# Designing an antibody against a Catenovulum DUF1904 protein

The target is a DUF1904 domain-containing protein from unclassified Catenovulum: MPHLRLYAVSEAVAETLSETLLPELAQLTQSPLEDYNIQLIQSQFYQAGQKSQGNPQVEVLWFERALHIQNKCAKAITNALLPYYENTDIQVAFTVIGHKQYYINGEHF

The starting antibody Fv, with heavy (HC) and light (LC) chains each numbered sequentially: VH: EVQLQQSGAELVRPGASVKLSCTASGFTFTDYFMHWVKQRPEQGLEWIGRIYPKLGTTRYAPKFQDKATITADTSSNTAYLQLSSLTSEDTAVYYCTRGPEENLLSLGYWGQGTTLTVSS VL: DIQMTQTTSSLSASLGDRVTISCRASQDIGKNLNWYQQKPDGTVKLLIYYANKLQSGVPSRFSGSGSGTDYSLTISNLEQEDIATYFCQQDDKFPFTFGGGTKLEIK

Folding the sequences together gives this model.
């Protein structure tokens, strides 16, 4: 972990960001790159009774970091998406998971 | 000004290899994806693959996975397309391209093209 | 792979006409569609990206529209310099794929 869940972005963008954004985030958090992945979430958005494309959204599931690190990560994620989705609201949210709530092969951290 | 200058026309024999070049100027080479595109009159345009010069990482269309090798030399701002085991089906014009801005996927700037002829 | 189809391979029009070129994707590509112009001398340039966004330096008589699987390039007030082949291309998924092209001629 971290897991980056991407909504309302293309498969090509998600794949590209796995090569460009994830290394930057790993460096900002001083964490191994192999801890990071992108999960593209296929979803349908609705607004005002109609289907919509939605805005690009990124949910970061991670162990808590200091706020200044979190701010740098949010900015890096936003800047990475901005060229693809100009004139949209790029949304970034962090979901903190406790070490005892995250299990790999039946064992928690 | 963004410029992509490609190497000159090539005439090669079947079974050989060739390395085409694309020299970039007017931008920070390592910040942009560089792509290669093949064009045959009756086959249209085919995306071969791309390289991210900052990391040296590549992505290929499955059709070209065993045919093409894309590399970059950051000291000379040059991307390369190497084609192996050449056949008549490799006869085409080959373009290098760069995105219009950093991290954009569209093919914003195109080189002039290199004609490759594979003839026995 | 996503197939891109331009059913019209060639098109003739008069100077000053409004021309529409169509492109269809084999699946929803979410406006991840680009339009390119290739002049007779082989010169290629990007016209439209993300279905309807005009590339810098491209005349405003070019416009793009569409969503889902169906897309169009419109050229208003056709000029002599617009003699070219026009290609659509999706960048929703790798590998990127192109339509077969529509050759535009001035009659």

All structures and binding effects here are computed, not measured, and may be mistaken.

## The loops near target Tyr84

What does LC Asn32→Leu do in CDR-L1, where the asparagine only grazes target Ser10? The mutant is predicted to bind worse, and the starting design stays. The calculation cannot place this mutant on the target with confidence, so there are no reliable contacts to explain the loss.

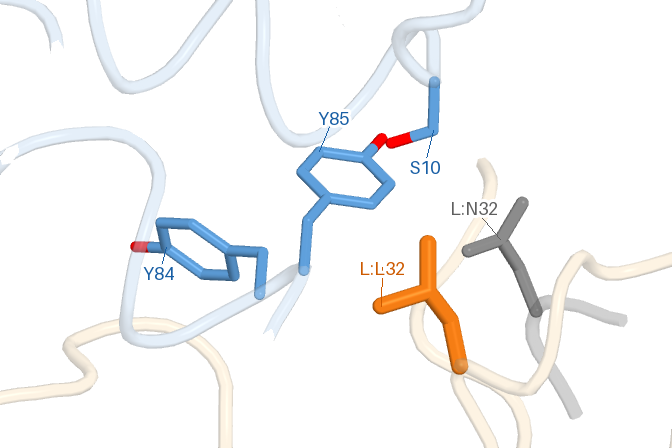
LC Asn32→Leu near target Ser10, Tyr84 and Tyr85, with the old side chain in gray, the new one in orange and target residues in blue. The close-ups each come from a single predicted structure, whose polar contacts are dashed; the description keeps to bonds found in a majority of the models.

How does HC Glu101→Pro fare, at a CDR-H3 position with no lasting target contact? Predicted binding is improved, making this the best design so far. The proline just brushes target Pro83, while HC Asn103 loses its packing and backbone hydrogen bond with target Tyr84. Those contacts do not explain a gain. Proline may steady the loop, or it may help to remove a negative charge near an acidic surface.

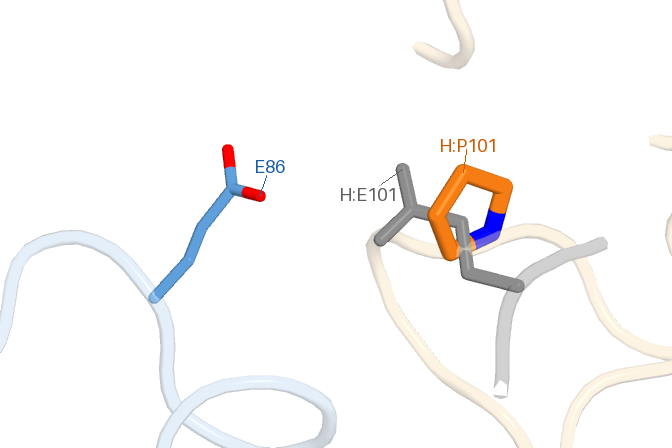
HC Glu101→Pro, shown with target Glu86.

What happens with LC Tyr50→Ser in CDR-L2, where the ring lightly touches target Gln53 and Tyr85? Predicted binding is essentially unchanged, and the tyrosine stays. Serine makes no consistent contact with the target, which suggests that the ring contributes little despite its size.

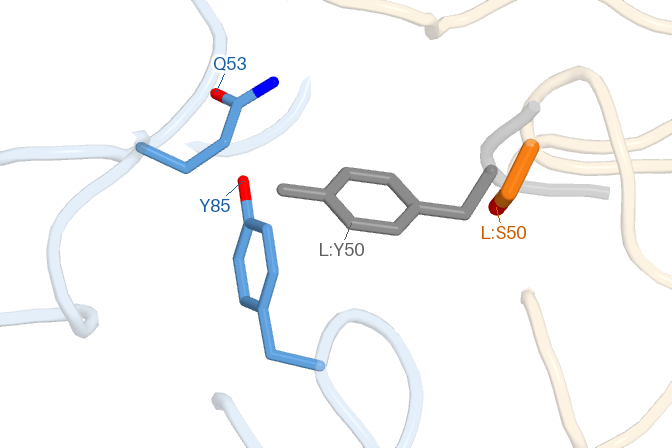
LC Tyr50→Ser beside target Gln53 and Tyr85.

And HC Asn103→Glu, at a residue whose backbone now hydrogen-bonds to the backbone of target Pro83? The calculation disfavors it, so asparagine is retained. Glutamate only skims target Pro83 and Tyr84, and the hydrogen bond is gone. A longer, charged side chain may nudge the loop out of position, which is how a side-chain change can cost a backbone interaction.

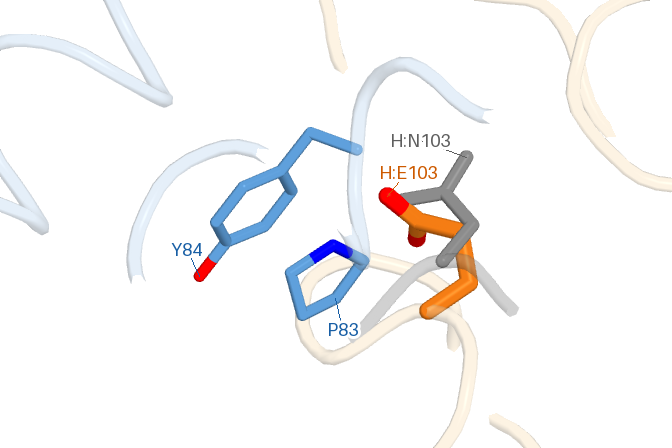
HC Asn103→Glu next to target Pro83 and Tyr84.

## Along the target helix from Ala12 to Thr20

What is the effect of HC Phe33→Trp, where the CDR-H1 ring rests against target Thr16 and Thr20? The predicted effect is negative, and the mutation is dropped. Tryptophan lies against target Thr16 and Glu19 instead. HC Arg50 gains a hydrogen bond to target Thr16, but HC Thr57 loses one to target Glu19. The larger ring probably disturbs the neighbors gathered around that glutamate.

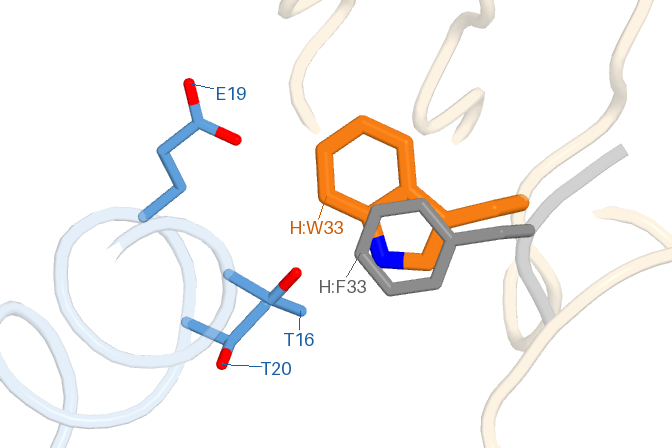
HC Phe33→Trp with target Thr16, Glu19 and Thr20.

What about HC Arg59→Tyr in CDR-H2, where arginine both lies against target Glu15 and forms a salt bridge with it? This mutant is predicted to bind worse, so arginine stays. Tyrosine keeps the packing but has no positive charge to pair with the carboxylate. The missing salt bridge is the likely cost.

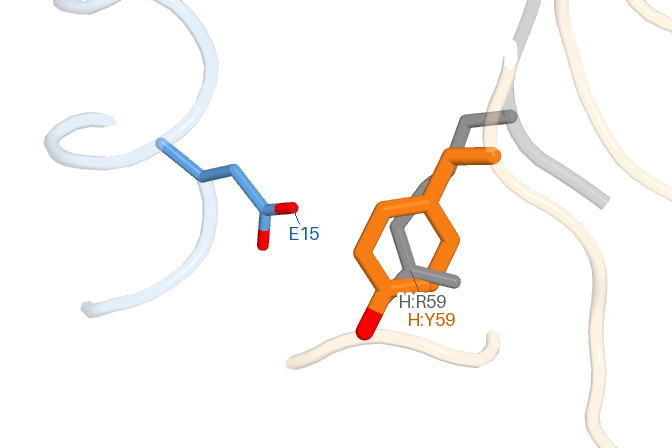
HC Arg59→Tyr facing target Glu15.

How does HC Leu105→Phe play out, given that the leucine nestles against target Ala12, Val13 and Tyr84? Predicted binding is about the same, and leucine is kept. Phenylalanine holds those contacts and also reaches target Thr16. This largely hydrophobic patch appears to accept either side chain without rewarding the extra bulk.

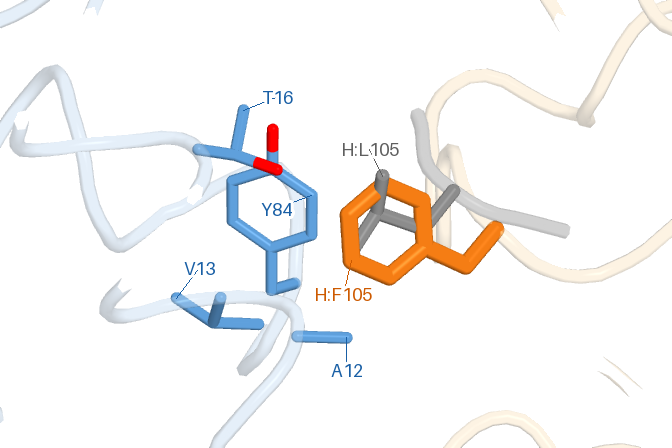
HC Leu105→Phe among target Ala12, Val13, Thr16 and Tyr84.

## CDR-H3 and CDR-L2

What follows from HC Glu102→Ile, where the glutamate sits against target Glu86? The calculation shows no real preference, and glutamate remains. Isoleucine contacts target Thr20 instead. HC Asn103 now packs against target Ala80 and hydrogen-bonds to its backbone, and HC Arg50 bonds to target Thr16. The loop seems to trade one arrangement for another of similar worth.

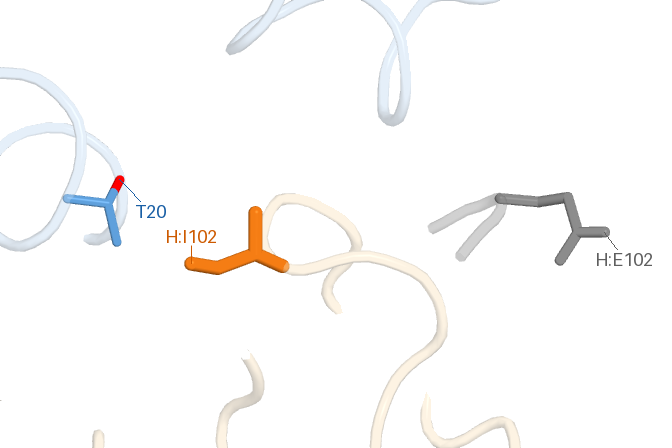
HC Glu102→Ile near target Thr20, with the old binder laid onto the new pose.

What does HC Gly99→Ser do at the base of CDR-H3, where glycine has no persistent contact with the target? It is computed to be favorable and joins HC Pro101 in the best design so far. Serine makes no steady contact either, but HC Arg50 gains a hydrogen bond to target Thr16. That bond also appears in mutants with no predicted gain, so it is unlikely to be the whole reason. Serine may act indirectly by limiting the loop's flexibility.

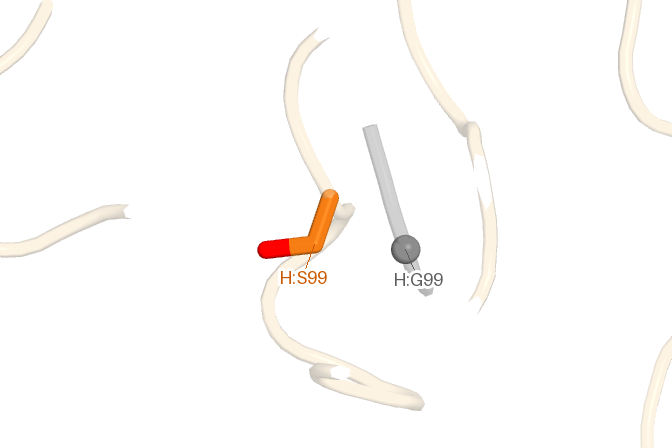
HC Gly99→Ser, with no target residue close enough to be drawn.

How about LC Tyr50→Gln, with the tyrosine now grazing target Gln53, Tyr84 and Tyr85? The mutant is predicted to bind better and becomes the best design so far. Glutamine hydrogen-bonds to the backbone of target Pro83. Meanwhile HC Leu104 exchanges its packing on target Tyr84 for a backbone hydrogen bond to it, and settles against target Thr16. Glutamine plausibly helps by offering an amide at a distance that serine cannot reach.

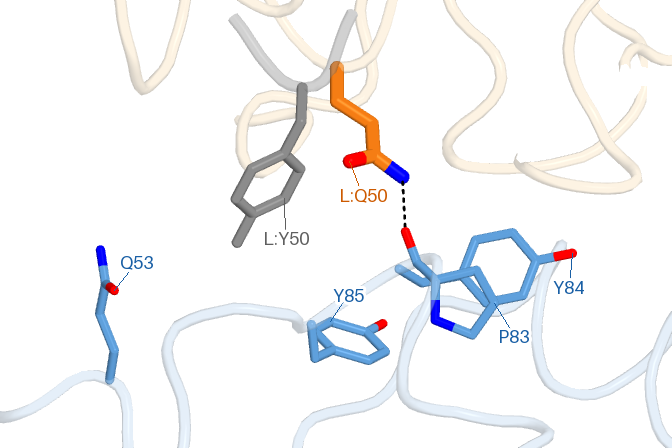
LC Tyr50→Gln with target Gln53, Pro83, Tyr84 and Tyr85.

Where does HC Asn103→Asp lead, now that the asparagine leans on target Tyr84? Predicted binding holds level, and asparagine stays. Aspartate touches that tyrosine only lightly. Since it carries the same charge as glutamate, the earlier penalty may owe more to length than to charge, although the design has changed in between.

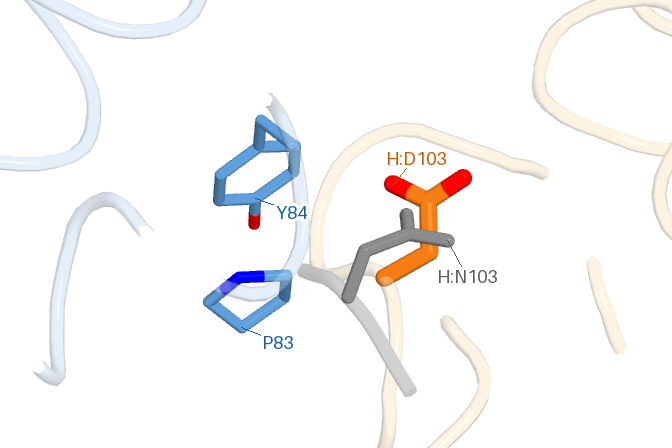
HC Asn103→Asp beside target Pro83 and Tyr84.

## CDR-H2 and the light-chain loops

What happens with HC Tyr52→Lys, where the ring lies against target Glu19 and Thr20? Predicted binding is reduced, and the mutation is not kept. Lysine makes only glancing contact with both and forms no salt bridge. A flexible chain seems a poor substitute for a broad ring, even with an opposite charge nearby.

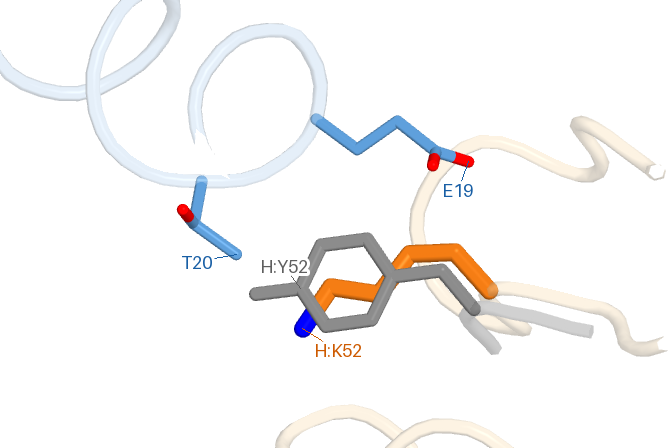
HC Tyr52→Lys opposite target Glu19 and Thr20.

And HC Tyr52→Gln, replacing the same ring over target Glu19 and Thr20? This mutant is predicted to bind far worse, so tyrosine remains. Glutamine scarcely meets either residue, and HC Leu55 also loses its contact with target Glu19. The ring may support its neighbor as well as covering the helix itself.

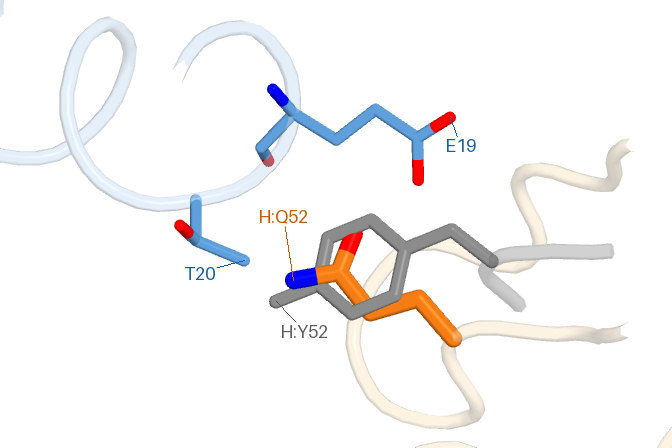
HC Tyr52→Gln near target Glu19 and Thr20.

What is the result of LC Phe96→Ile in CDR-L3, where the phenylalanine just reaches target Ala12? The mutation is computed to be unfavorable and is discarded. Isoleucine has no stable target contact. So faint a touch hardly explains the loss, but this position usually lies where the two antibody chains meet, and the ring may help brace their loops.

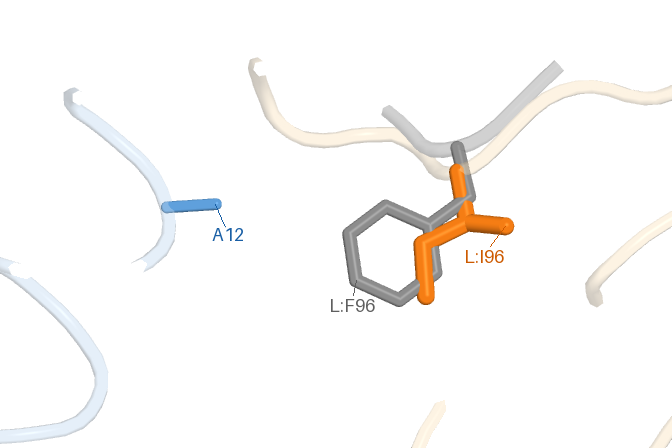
LC Phe96→Ile, shown with target Ala12.

How does HC Thr57→Ser turn out, given that the threonine hydrogen-bonds to target Glu19? The predicted effect is negative, and threonine is retained. Serine still has a hydroxyl, yet it loses the bond and only brushes the glutamate. Threonine's methyl group probably helps hold its hydroxyl in the orientation the bond needs.

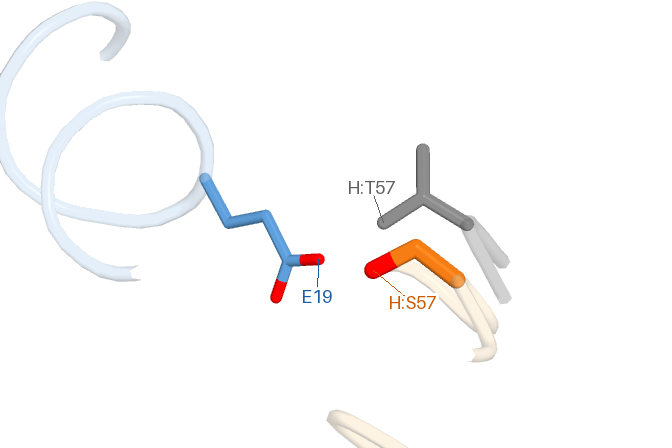
HC Thr57→Ser next to target Glu19.

What about LC Gln50→Glu, where the amide hydrogen-bonds to the backbone of target Pro83? The calculation disfavors the change, so glutamine stays. Glutamate merely grazes target Pro83 and Tyr84. Its shape is nearly the same, but a carboxylate cannot donate a hydrogen bond to a backbone carbonyl. Its charge may also be unwelcome near target Glu86.

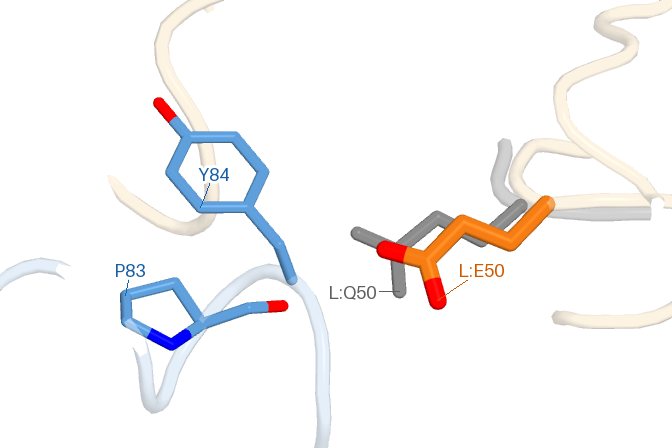
LC Gln50→Glu beside target Pro83 and Tyr84.

What does HC Tyr52→Ile do to the spot where the ring covers target Glu19 and Thr20? Predicted binding is reduced, and tyrosine is kept. Isoleucine has little contact with either. HC Phe33 also comes away from both, and HC Arg50 loses its bond to target Thr16. Elsewhere, HC Asn103 gains a backbone bond with target Pro83, and HC Leu104 packs against target Pro83 and Tyr84, evidently without compensating. Together with lysine and glutamine, this suggests that the site needs the ring's reach and flat shape.

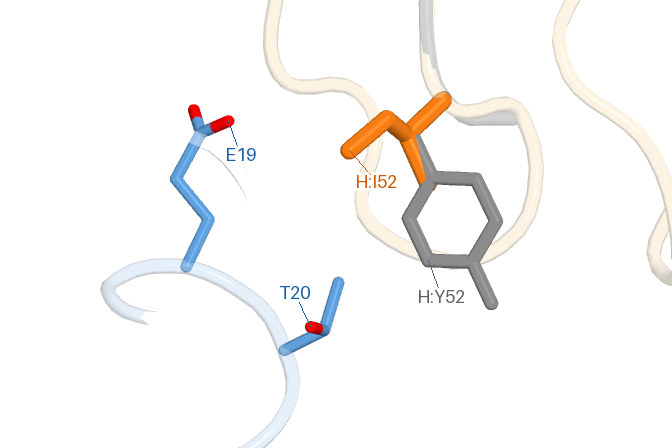
HC Tyr52→Ile near target Glu19 and Thr20, with the old binder laid onto the new pose.

How does LC Asn32→Phe fare, where asparagine still only skims target Ser10? The mutant is predicted to bind better and becomes the best design so far. Phenylalanine packs against target Ser10, Val13, Tyr84 and Tyr85, although LC Gln50 loses its hydrogen bond to target Pro83. The new packing appears to outweigh that loss. Leucine's earlier result suggests that an aromatic ring matters beyond hydrophobicity, though leucine was tried in the starting design.

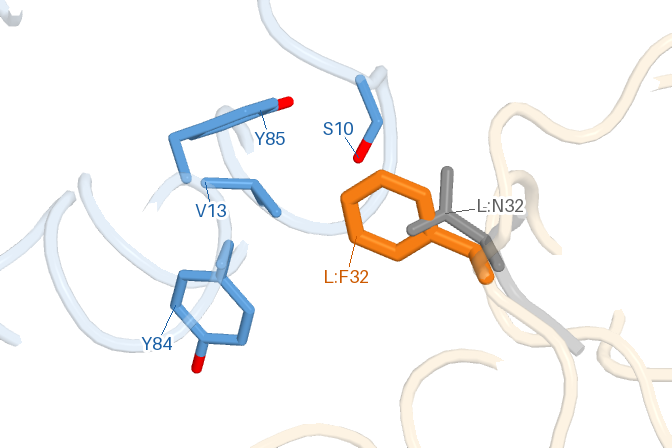
LC Asn32→Phe among target Ser10, Val13, Tyr84 and Tyr85.

## The assembled interface

The best design overall carries HC Gly99→Ser/Glu101→Pro and LC Asn32→Phe/Tyr50→Gln. It is predicted to bind far better than the starting antibody, and its interface is modelled with confidence.

Its sequence is: VH: EVQLQQSGAELVRPGASVKLSCTASGFTFTDYFMHWVKQRPEQGLEWIGRIYPKLGTTRYAPKFQDKATITADTSSNTAYLQLSSLTSEDTAVYYCTRSPPENLLSLGYWGQGTTLTVSS VL: DIQMTQTTSSLSASLGDRVTISCRASQDIGKFLNWYQQKPDGTVKLLIYQANKLQSGVPSRFSGSGSGTDYSLTISNLEQEDIATYFCQQDDKFPFTFGGGTKLEIK

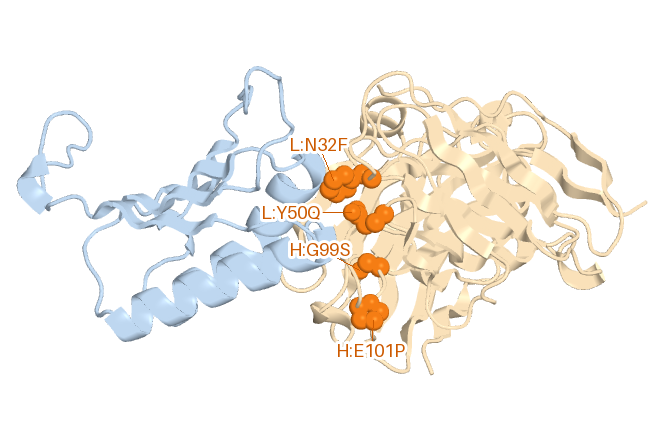
The whole final complex, with the target in pale blue, the binder in pale orange and side chains that differ from the start as orange spheres.

## What this target wants from a binder

Along the target's acidic helix, the predictions favor positive charges and well-placed hydrogen-bond donors. HC Arg59 pairs with target Glu15, while HC Arg50 and Thr57 engage target Glu19. LC Lys93 and Lys53 form salt bridges with target Glu11 and Glu86, though neither lysine was varied.

The predictions also favor aromatic rings of a suitable size: HC Phe33 and Tyr52 over target Glu19 and Thr20, LC Phe96 beside target Ala12, and LC Phe32 against target Val13, Tyr84 and Tyr85. HC 105 accepts leucine or phenylalanine on the same hydrophobic patch. Backbone hydrogen bonds from LC Asp92 to target Ala12 and from HC Leu104 to target Tyr84 further anchor the model.

Within CDR-H3, the calculation prefers HC Ser99 and Pro101, probably for their effect on loop shape. It prefers glutamine at LC 50, although that residue's hydrogen bond is absent from the final design.

The predictions argue against giving up the ring at HC 52 or LC 96, enlarging it at HC 33, removing the charge at HC 59 and trimming HC Thr57 to serine. They also disfavor leucine at LC 32 and glutamate at HC 103 or LC 50.